The target is a NUDIX domain-containing protein from Streptomycetaceae.

Target sequence: MEDPRRRIGTQVLILNQAGNSVLLVHPTYRADWTLPGGDVAPGEPIITAARRVLFDRIGLDREISHGLLGDQVPYNSNTGTPERISIVCDGGRMSVTDAAALSVPINHAPETRALEWVPIDLLPRYTEPYIERRIRAAVASIALGHRFPLLYLGEPVTVVV

Starting minibinder: SMTREERRNEMADYYYERAYRKAKAFLKKHGKGFSPEAQLAVFLQFYDQAREDFEEAARKAFS

The two are predicted to dock like this:
């Protein structure tokens, strides 16, 4: 493969109420944990994809209005893996009550082995280094008040109820 | 630069995301009226194929 297509990915950062833990998933096909996420389909608005993947991976539906960062993983000629540009979206904070009740229904997400609230200080035990850096940058973006609009053809994306 | 394991994990993501989209497309086209159990079976079938494809490709890429 000489010139692979590029992928657009999206992930959702959700913090606990105190803002010191991040919700991570453990996919069945990886040894490590990562943010809930997936690929954006052709023609799909990024915000729409973020809500879809959050629901598909952990059964959770949350308002998502903006991005926090983009992270580029270049093409790898040894594996043939296409370049991926991942947009980390802000999934907000989850209340103590909602966080305690959260679980993945067995029939809903067969590719999700587990989910866990991970203290930010313990991220190196759970994630590969580049995922840890991505998560820490996303948390820093929140602390700086960054809200990156994710438009579609120049317009805000509205959720159809 | 990315480590060998980081590259392997990105490769696995690619194969499984491709399988997920194939399963969604199959269900959109053919899955009207499928029970939740039948829908799950479709995903599992596509994921099984992705696992086989990924493992073969990974053997070649990391040999």
């Amino acid at each position: 493969m000489e010139d692979p297509r590029r992928r657009i990915g999206t992930q959702v950062l959700i913090l606990n109420q105190a803002g010191n833990s991040v919700l991570l998933v453990h996919p069945t096909y990886r040894a490590d944990w990562t943010l809930p996420g997936g690929d954006v389909a052709p023609g799909e608005p990024i915000i729409t994809a973020a809500r879809r993947v959050l629901f598909d991976r952990i059964g959770l539906d949350r308002e998502i209005s903006h991005g926090l960062l983009g992270d580029q993983v270049p093409y790898n000629s040894n594996t043939g893996t296409p370049e991926r540009i991942s947009i980390v979206c802000d999934g907000g904070r989850m209340s103590v009550t909602d966080a305690a009740a959260l679980s993945v229904p067995i029939n809903h997400a067969p590719e999700t082995r587990a989910l866990e609230w991970v203290p930010i200080d313990l991220l190196p035990r759970y994630t590969e280094p580049y995922i840890e850096r991505r998560i820490r940058a996303a948390v820093a973006s929140i602390a700086l008040g960054h809200r990156f609009p994710l438009l579609y053809l120049g317009e805000p994306v509205t959720v159809v109820v | 630069s990315m480590t060998r394991e980081e590259r392997r994990n990105e490769m696995a993501d690619y194969y499984y995301e491709r399988a997920y989209r194939k399963a969604k497309a199959f269900l959109k086209k053919h899955g009207k009226g499928f029970s939740p159990e039948a829908q799950l079976a479709v995903f599992l079938q596509f994921y099984d194929q992705a696992r086989e494809d990924f493992e073969e490709a990974a053997r070649k890429a990391f040999s």

Every structure and binding outcome here is a computed prediction, with no experimental measurement behind it.

Q: Binder Glu10, in the first helix, rests against target Val73 and Tyr130 and hydrogen-bonds to that tyrosine. What happens to predicted affinity when p.Glu10Phe is introduced into the starting sequence, the initial working design?

A: It falls sharply, and the mutant has no reliable modelled pose. Phenylalanine is bulkier and cannot make the hydrogen bond, either of which may matter.

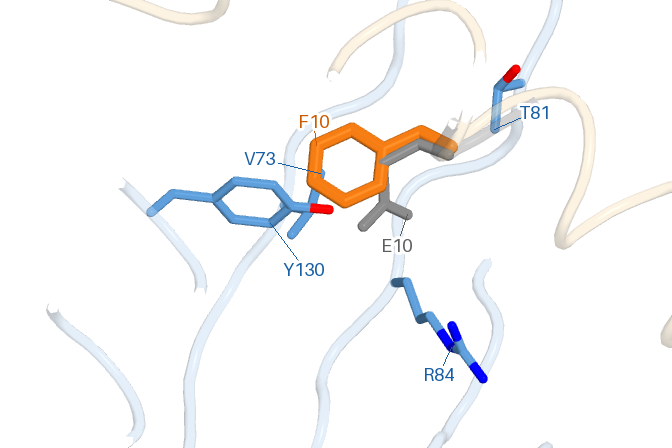
Binder p.Glu10Phe is overlaid on the earlier pose near target Val73, Arg84 and Tyr130, with the old side chain gray, the new one orange and target residues blue. Here and below, any dashes link polar atoms that lie close in one sampled model; the text follows the consensus of the predictions, so the two can differ.

Q: Binder Ala61, late in the second helix, touches target Thr79. Does the p.Ala61Ile mutant retain less predicted affinity than the working design?

A: No, it retains about the same. Isoleucine meets the same loop threonine, so the extra bulk seems tolerated but unrewarded. Ala61 stays.

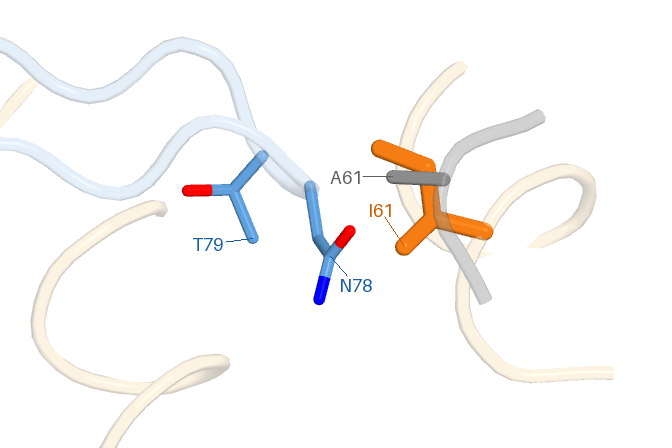
Binder p.Ala61Ile is shown beside target Asn78 and Thr79.

Q: Binder Glu5 grazes target Glu128, Glu10 bonds to target Tyr130, and Ala61 touches target Thr79. Binder Glu17 lies against target Gly38 and Asp39, hydrogen-bonding to the Asp39 backbone despite their like charges and forming a salt bridge with target Arg57. Does p.Glu5Asn/p.Glu10Ala/p.Glu17Ile/p.Ala61Gly help or hurt predicted binding?

A: It hurts badly, leaving no dependable pose. Losing the polar bonds of Glu10 and Glu17 is a plausible cause, but the mutations cannot be judged separately.

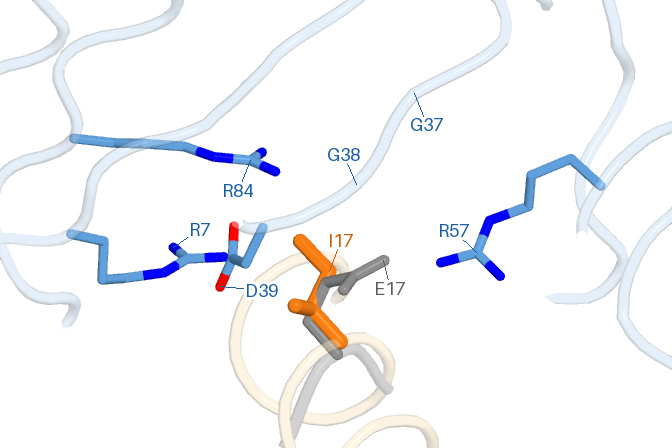
Binder p.Glu17Ile is overlaid on the earlier pose near target Gly38, Asp39 and Arg57.

Q: Binder Glu10 still sits against target Val73 and Tyr130. Does p.Glu10His hurt predicted binding?

A: Yes, severely, and the complex cannot be modelled with confidence. Histidine can form hydrogen bonds, so polarity alone seems insufficient. The site may need glutamate's shape or negative charge.

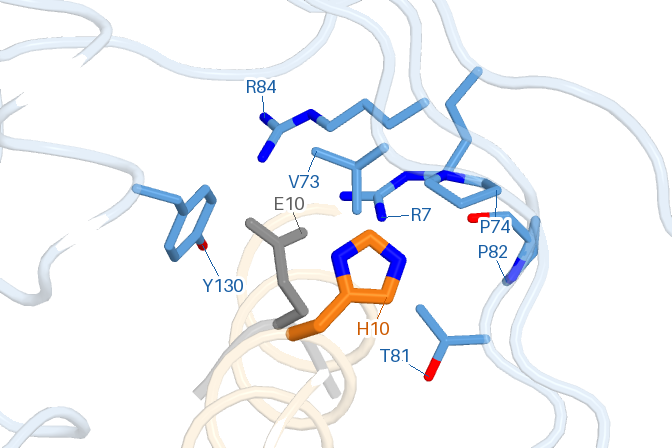
Binder p.Glu10His is overlaid on the earlier pose near target Val73, Arg84 and Tyr130.

Q: Binder Ala12, in the first helix, only brushes target Tyr29. Is p.Ala12Glu predicted to be favourable or unfavourable for binding?

A: Strongly unfavourable, with no trustworthy pose. So faint a contact does not explain the loss, though a longer, charged side chain may fit poorly here.

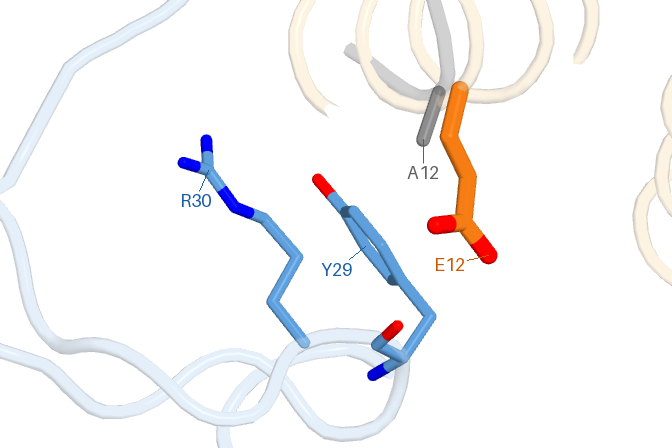
Binder p.Ala12Glu is shown beside target Tyr29 and Arg30.

Q: Binder Arg21, further along that helix, makes slight contact with target Asp39. Does p.Arg21Tyr compromise predicted binding relative to the working design?

A: Yes, greatly, and no convincing pose emerges. A positive charge near the target's aspartate may matter more than the light contact suggests.

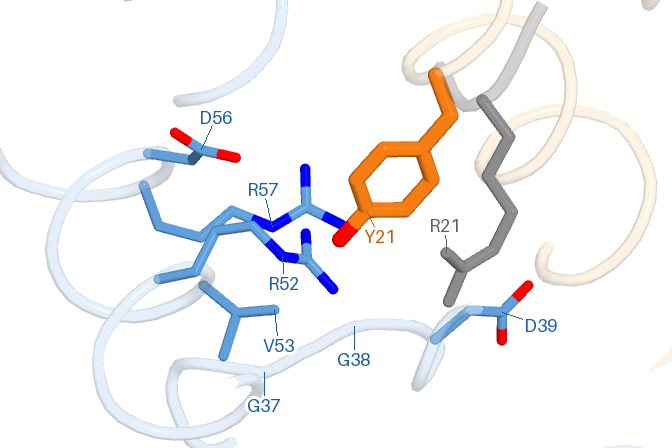
Binder p.Arg21Tyr is shown near target Asp39, Arg52, Asp56 and Arg57.

Q: Binder Tyr14, midway along the first helix, leans on target Arg7 and Pro82. What happens to predicted affinity with p.Tyr14Gln?

A: It drops steeply, and the binder's placement becomes uncertain. An aromatic ring offers a broad face to arginine and proline, which glutamine probably cannot replace.

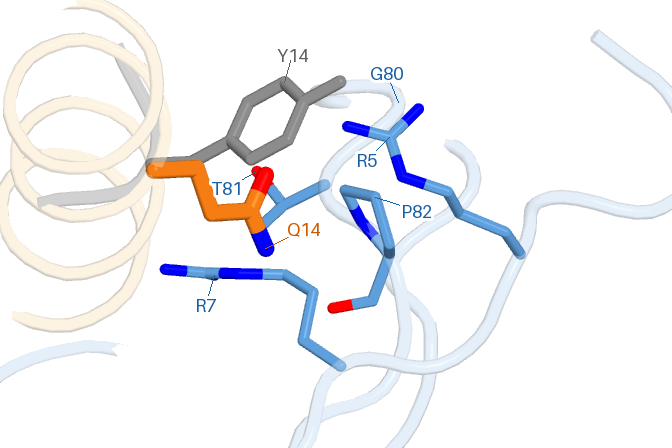
Binder p.Tyr14Gln is overlaid on the earlier pose near target Arg7, Thr81 and Pro82.

Q: The binder's own Arg7, early in the first helix, hardly reaches target Asn76. Does the p.Arg7Gln mutant retain less predicted affinity than the working design?

A: No, it holds more. Gln7 hydrogen-bonds to Asn76, and its shorter, neutral amide probably makes a better partner for that loop asparagine. This mutant becomes the working design.

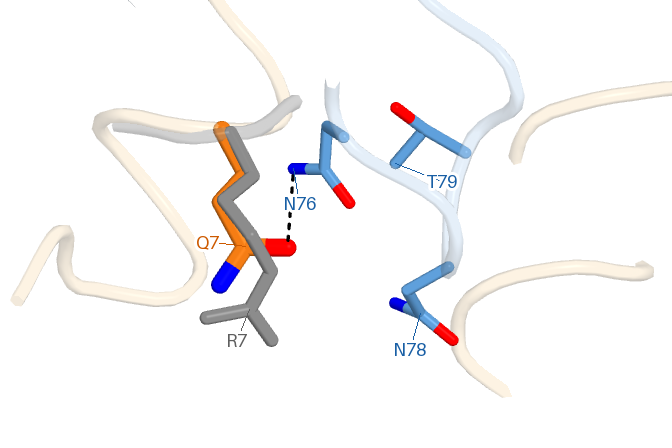
Binder p.Arg7Gln is shown beside target Asn76, Asn78 and Thr79.

Q: Binder Asp13 forms salt bridges with target Arg30 and Arg84, and Glu17 with target Arg57. Binder Tyr16 rests on target Tyr29, and Leu44 on target Pro110. Does p.Asp13Lys/p.Tyr16Trp/p.Glu17Met/p.Leu44Ile help or hurt predicted binding?

A: It hurts greatly, and no reliable pose remains. Removing acids that face arginines, and putting lysine in place of one, is a likely cause, although no mutation is isolated.

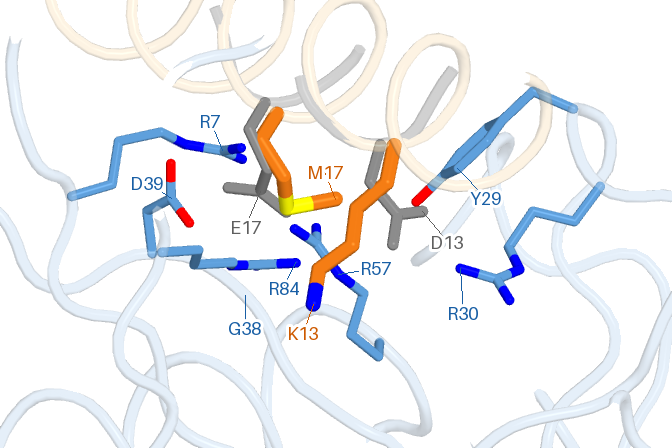
Binder p.Asp13Lys and p.Glu17Met are overlaid on the earlier pose near target Arg30, Arg57 and Arg84.

Q: Binder Tyr16, in the first helix, lies against the target's loop residue Tyr29. Does p.Tyr16Ile hurt predicted binding?

A: Yes, it hurts. Ile16 touches target Thr28, Tyr29 and Glu111. Binder Gln7 also settles against target Asn76, while binder Asn9 and Tyr47 gain hydrogen bonds involving backbone atoms, to target Ala31 and Tyr29 respectively. These gains do not explain the decline. Perhaps a flat ring suits Tyr29 better, or the β-branched isoleucine suits the helix less. Tyr16 stays.

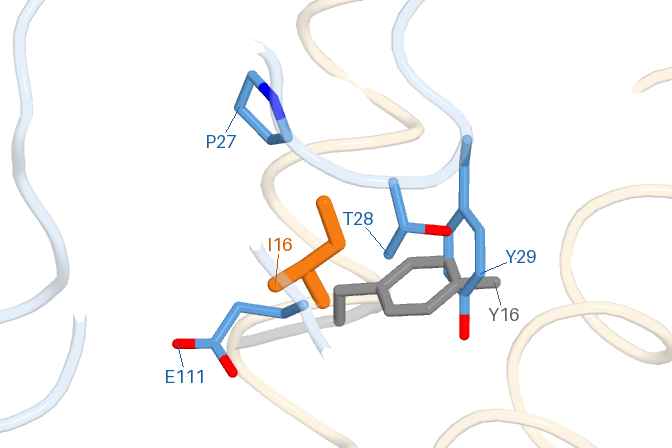
Binder p.Tyr16Ile is shown beside target Thr28, Tyr29 and Glu111.

Q: Binder Glu6 lies against target Glu128 and Tyr130 and hydrogen-bonds to the latter's backbone. Binder Tyr14 contacts target Arg7 and Pro82, Lys24 forms a salt bridge with target Asp56, and Leu40 touches target Pro110. Is p.Glu6Asp/p.Tyr14Arg/p.Lys24Asp/p.Leu40Ile predicted to be favourable or unfavourable?

A: Very unfavourable, with no credible pose. Binder Arg14 would face an arginine and Asp24 an aspartate, while Asp6 might fall short of its hydrogen bond. Any of these could contribute.

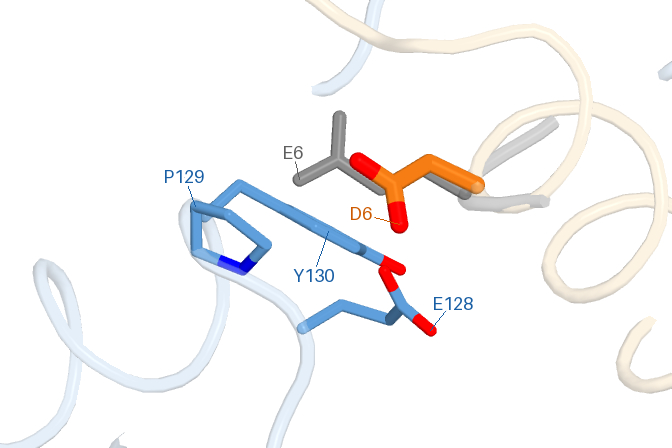
Binder p.Glu6Asp is overlaid on the earlier pose near target Glu128, Pro129 and Tyr130.

Q: Binder Gln7 and Glu10 hydrogen-bond to target Asn76 and Tyr130, respectively. Binder Glu17 pairs with target Arg57, and Arg21 now forms a salt bridge with target Asp39. Does p.Gln7Arg/p.Glu10Arg/p.Glu17Ser/p.Arg21Pro compromise predicted binding relative to the working design?

A: Yes, severely, and the pose is no longer dependable. Each mutation replaces a polar partner of the target, and proline may also disrupt the helix, so the blame cannot be assigned to one.

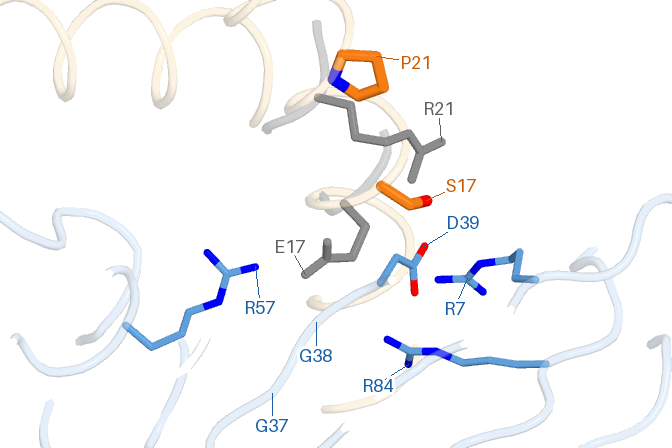
Binder p.Glu17Ser and p.Arg21Pro are overlaid on the earlier pose near target Gly38, Asp39 and Arg57.

Q: Binder Glu10 keeps its contact with target Val73 and its hydrogen bond to Tyr130. What happens to predicted affinity with p.Glu10Lys?

A: It plunges, again without a reliable pose. Lysine is flexible but reverses the charge near target Arg84. Together with the phenylalanine and histidine mutants, this suggests that the carboxylate itself matters.

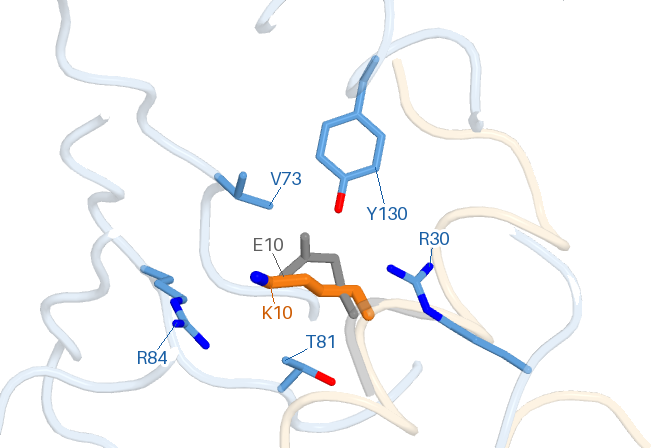
Binder p.Glu10Lys is shown near target Arg30, Val73, Arg84 and Tyr130.

Q: Binder Asp13, in the first helix, lies against target Arg30 and forms salt bridges with it and Arg84. Does the p.Asp13Tyr mutant retain less predicted affinity than the working design?

A: Yes, it retains less. Tyr13 contacts target Tyr29 and Arg84 and hydrogen-bonds to Arg84 and the Gly38 backbone, but this apparently does not make up for the lost salt bridges. Binder Arg21 also ends up near the like-charged target Arg7. Asp13 stays.

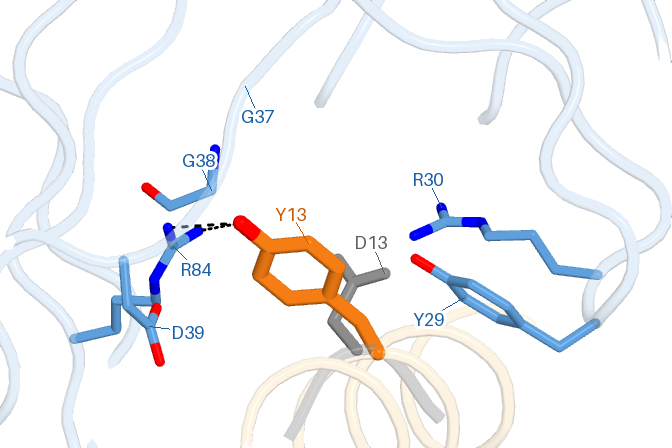
Binder p.Asp13Tyr is shown among target Tyr29, Arg30, Gly38 and Arg84.

Q: Binder Leu40, in the second helix, touches the target's loop residue Pro110. Does p.Leu40Tyr help or hurt predicted binding?

A: It helps. Tyr40 spreads across target Asn107, His108 and Pro110. Binder Glu37 gains a hydrogen bond to Asn107 and binder Phe43 meets Pro110, although binder Asn9 loses its bond to target Asp32. The larger ring probably covers this loop more fully. The mutation joins Gln7 in the working design.

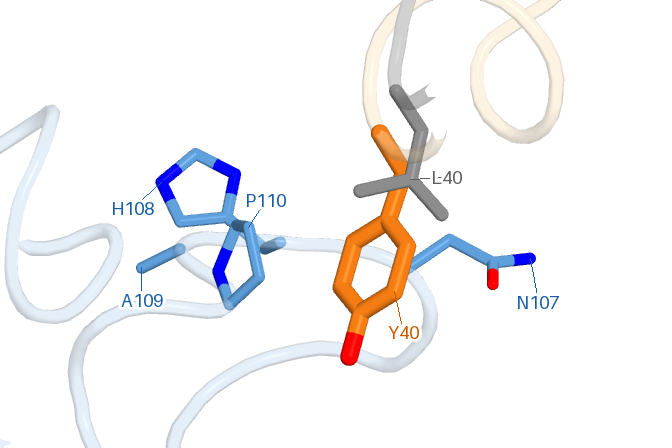
Binder p.Leu40Tyr is shown beside target Asn107, His108, Ala109 and Pro110.

Q: Binder Glu5 sits near the like-charged target Glu128, and Tyr16 rests on target Tyr29. Binder Tyr20 hydrogen-bonds to target Arg52 and Asp56, while Tyr47 contacts target Pro110 and hydrogen-bonds to Glu111. Does p.Glu5Arg/p.Tyr16Phe/p.Tyr20Arg/p.Tyr47His hurt predicted binding?

A: No, it helps. Arg5 forms a salt bridge with target Asp32 and lies against Glu128. Arg20 pairs with target Asp56 and Glu111, despite the nearby positive charge of Arg57. Phe16 keeps a ring on Tyr29, and His47 hydrogen-bonds to target Thr28 while still touching Pro110 and Glu111.

Elsewhere, binder Asn9 regains its bond to Asp32, Glu6 reaches target Pro129, and Ala12 settles on Tyr29. Binder Glu37 loses its bond to target Asn107, Leu44 leaves Pro110, and Asp13 loosens against target Arg30 while keeping the salt bridge. Better charge matching is a plausible reason for the gain, but no single mutation can be credited. All four enter the working design.

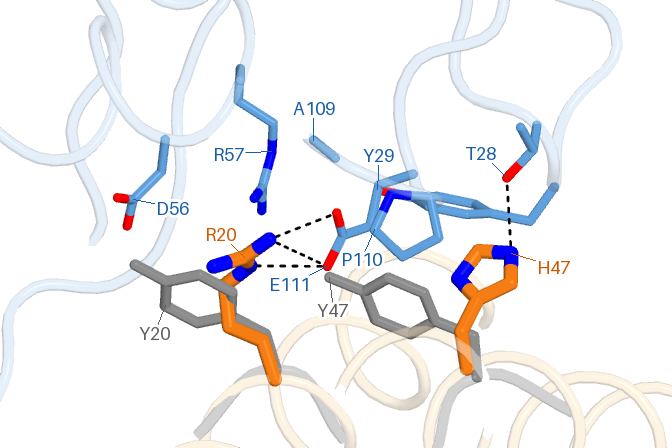
Binder p.Tyr20Arg and p.Tyr47His are shown near target Thr28, Asp56, Arg57, Pro110 and Glu111.

Q: Binder Met2, in the loop before the first helix, rests on target Val73 and Tyr130. Is p.Met2Phe predicted to be favourable or unfavourable?

A: Neither; it looks neutral. Phe2 touches the same residues, suggesting that either hydrophobic side chain serves. Met2 stays.

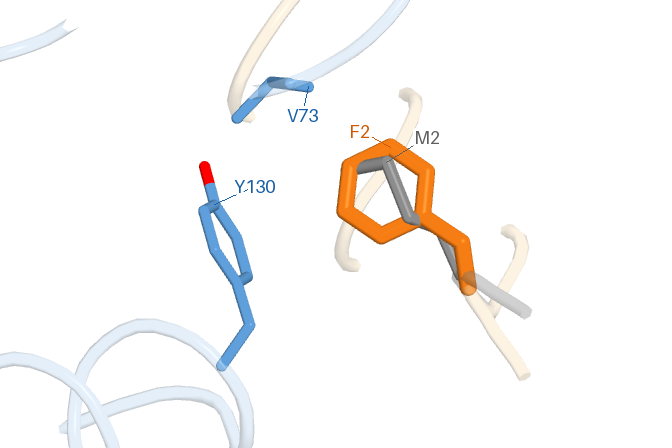
Binder p.Met2Phe is shown beside target Val73 and Tyr130.

The best design overall carries p.Glu5Arg/p.Arg7Gln/p.Tyr16Phe/p.Tyr20Arg/p.Leu40Tyr/p.Tyr47His. It has a confidently modelled interface and is predicted to bind far better than the starting minibinder.

Final sequence: SMTRREQRNEMADYYFERARRKAKAFLKKHGKGFSPEAQYAVFLQFHDQAREDFEEAARKAFS

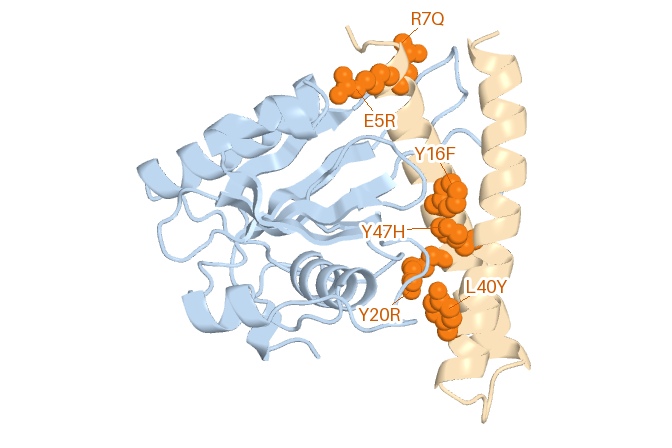
The whole final complex is shown with the target pale blue, the binder pale orange and the side chains that differ from the start as orange spheres.

Q: What does this target want from a binder?

A: The predictions favour a first helix that carries most of the interface, with Glu10 against target Val73 and Tyr130, Asp13 paired with target Arg30 and Arg84, and Tyr14 on target Arg7 and Pro82. They also favour a small Ala12, a positive Arg21 near target Asp39, and Gln7 bonding to target Asn76. On the second helix, they prefer tyrosine to leucine at position 40, covering the target's loop from Asn107 to Pro110.

Other preferences rest on combined mutations and are less certain. Binder Arg5, Arg20 and Lys24 meet target acids, Glu17 pairs with target Arg57, Glu6 bonds to the target's Tyr130 backbone, Phe16 lies on target Tyr29, and His47 bonds to target Thr28. The swaps tried at binder positions 2 and 61 make little predicted difference.

The predictions argue against replacing binder Glu10, removing the charge at 13 or 21, putting glutamate at 12, or trading the ring at 14 for glutamine or the ring at 16 for isoleucine. Reaching more target residues is not enough when it costs a well-matched charge or ring.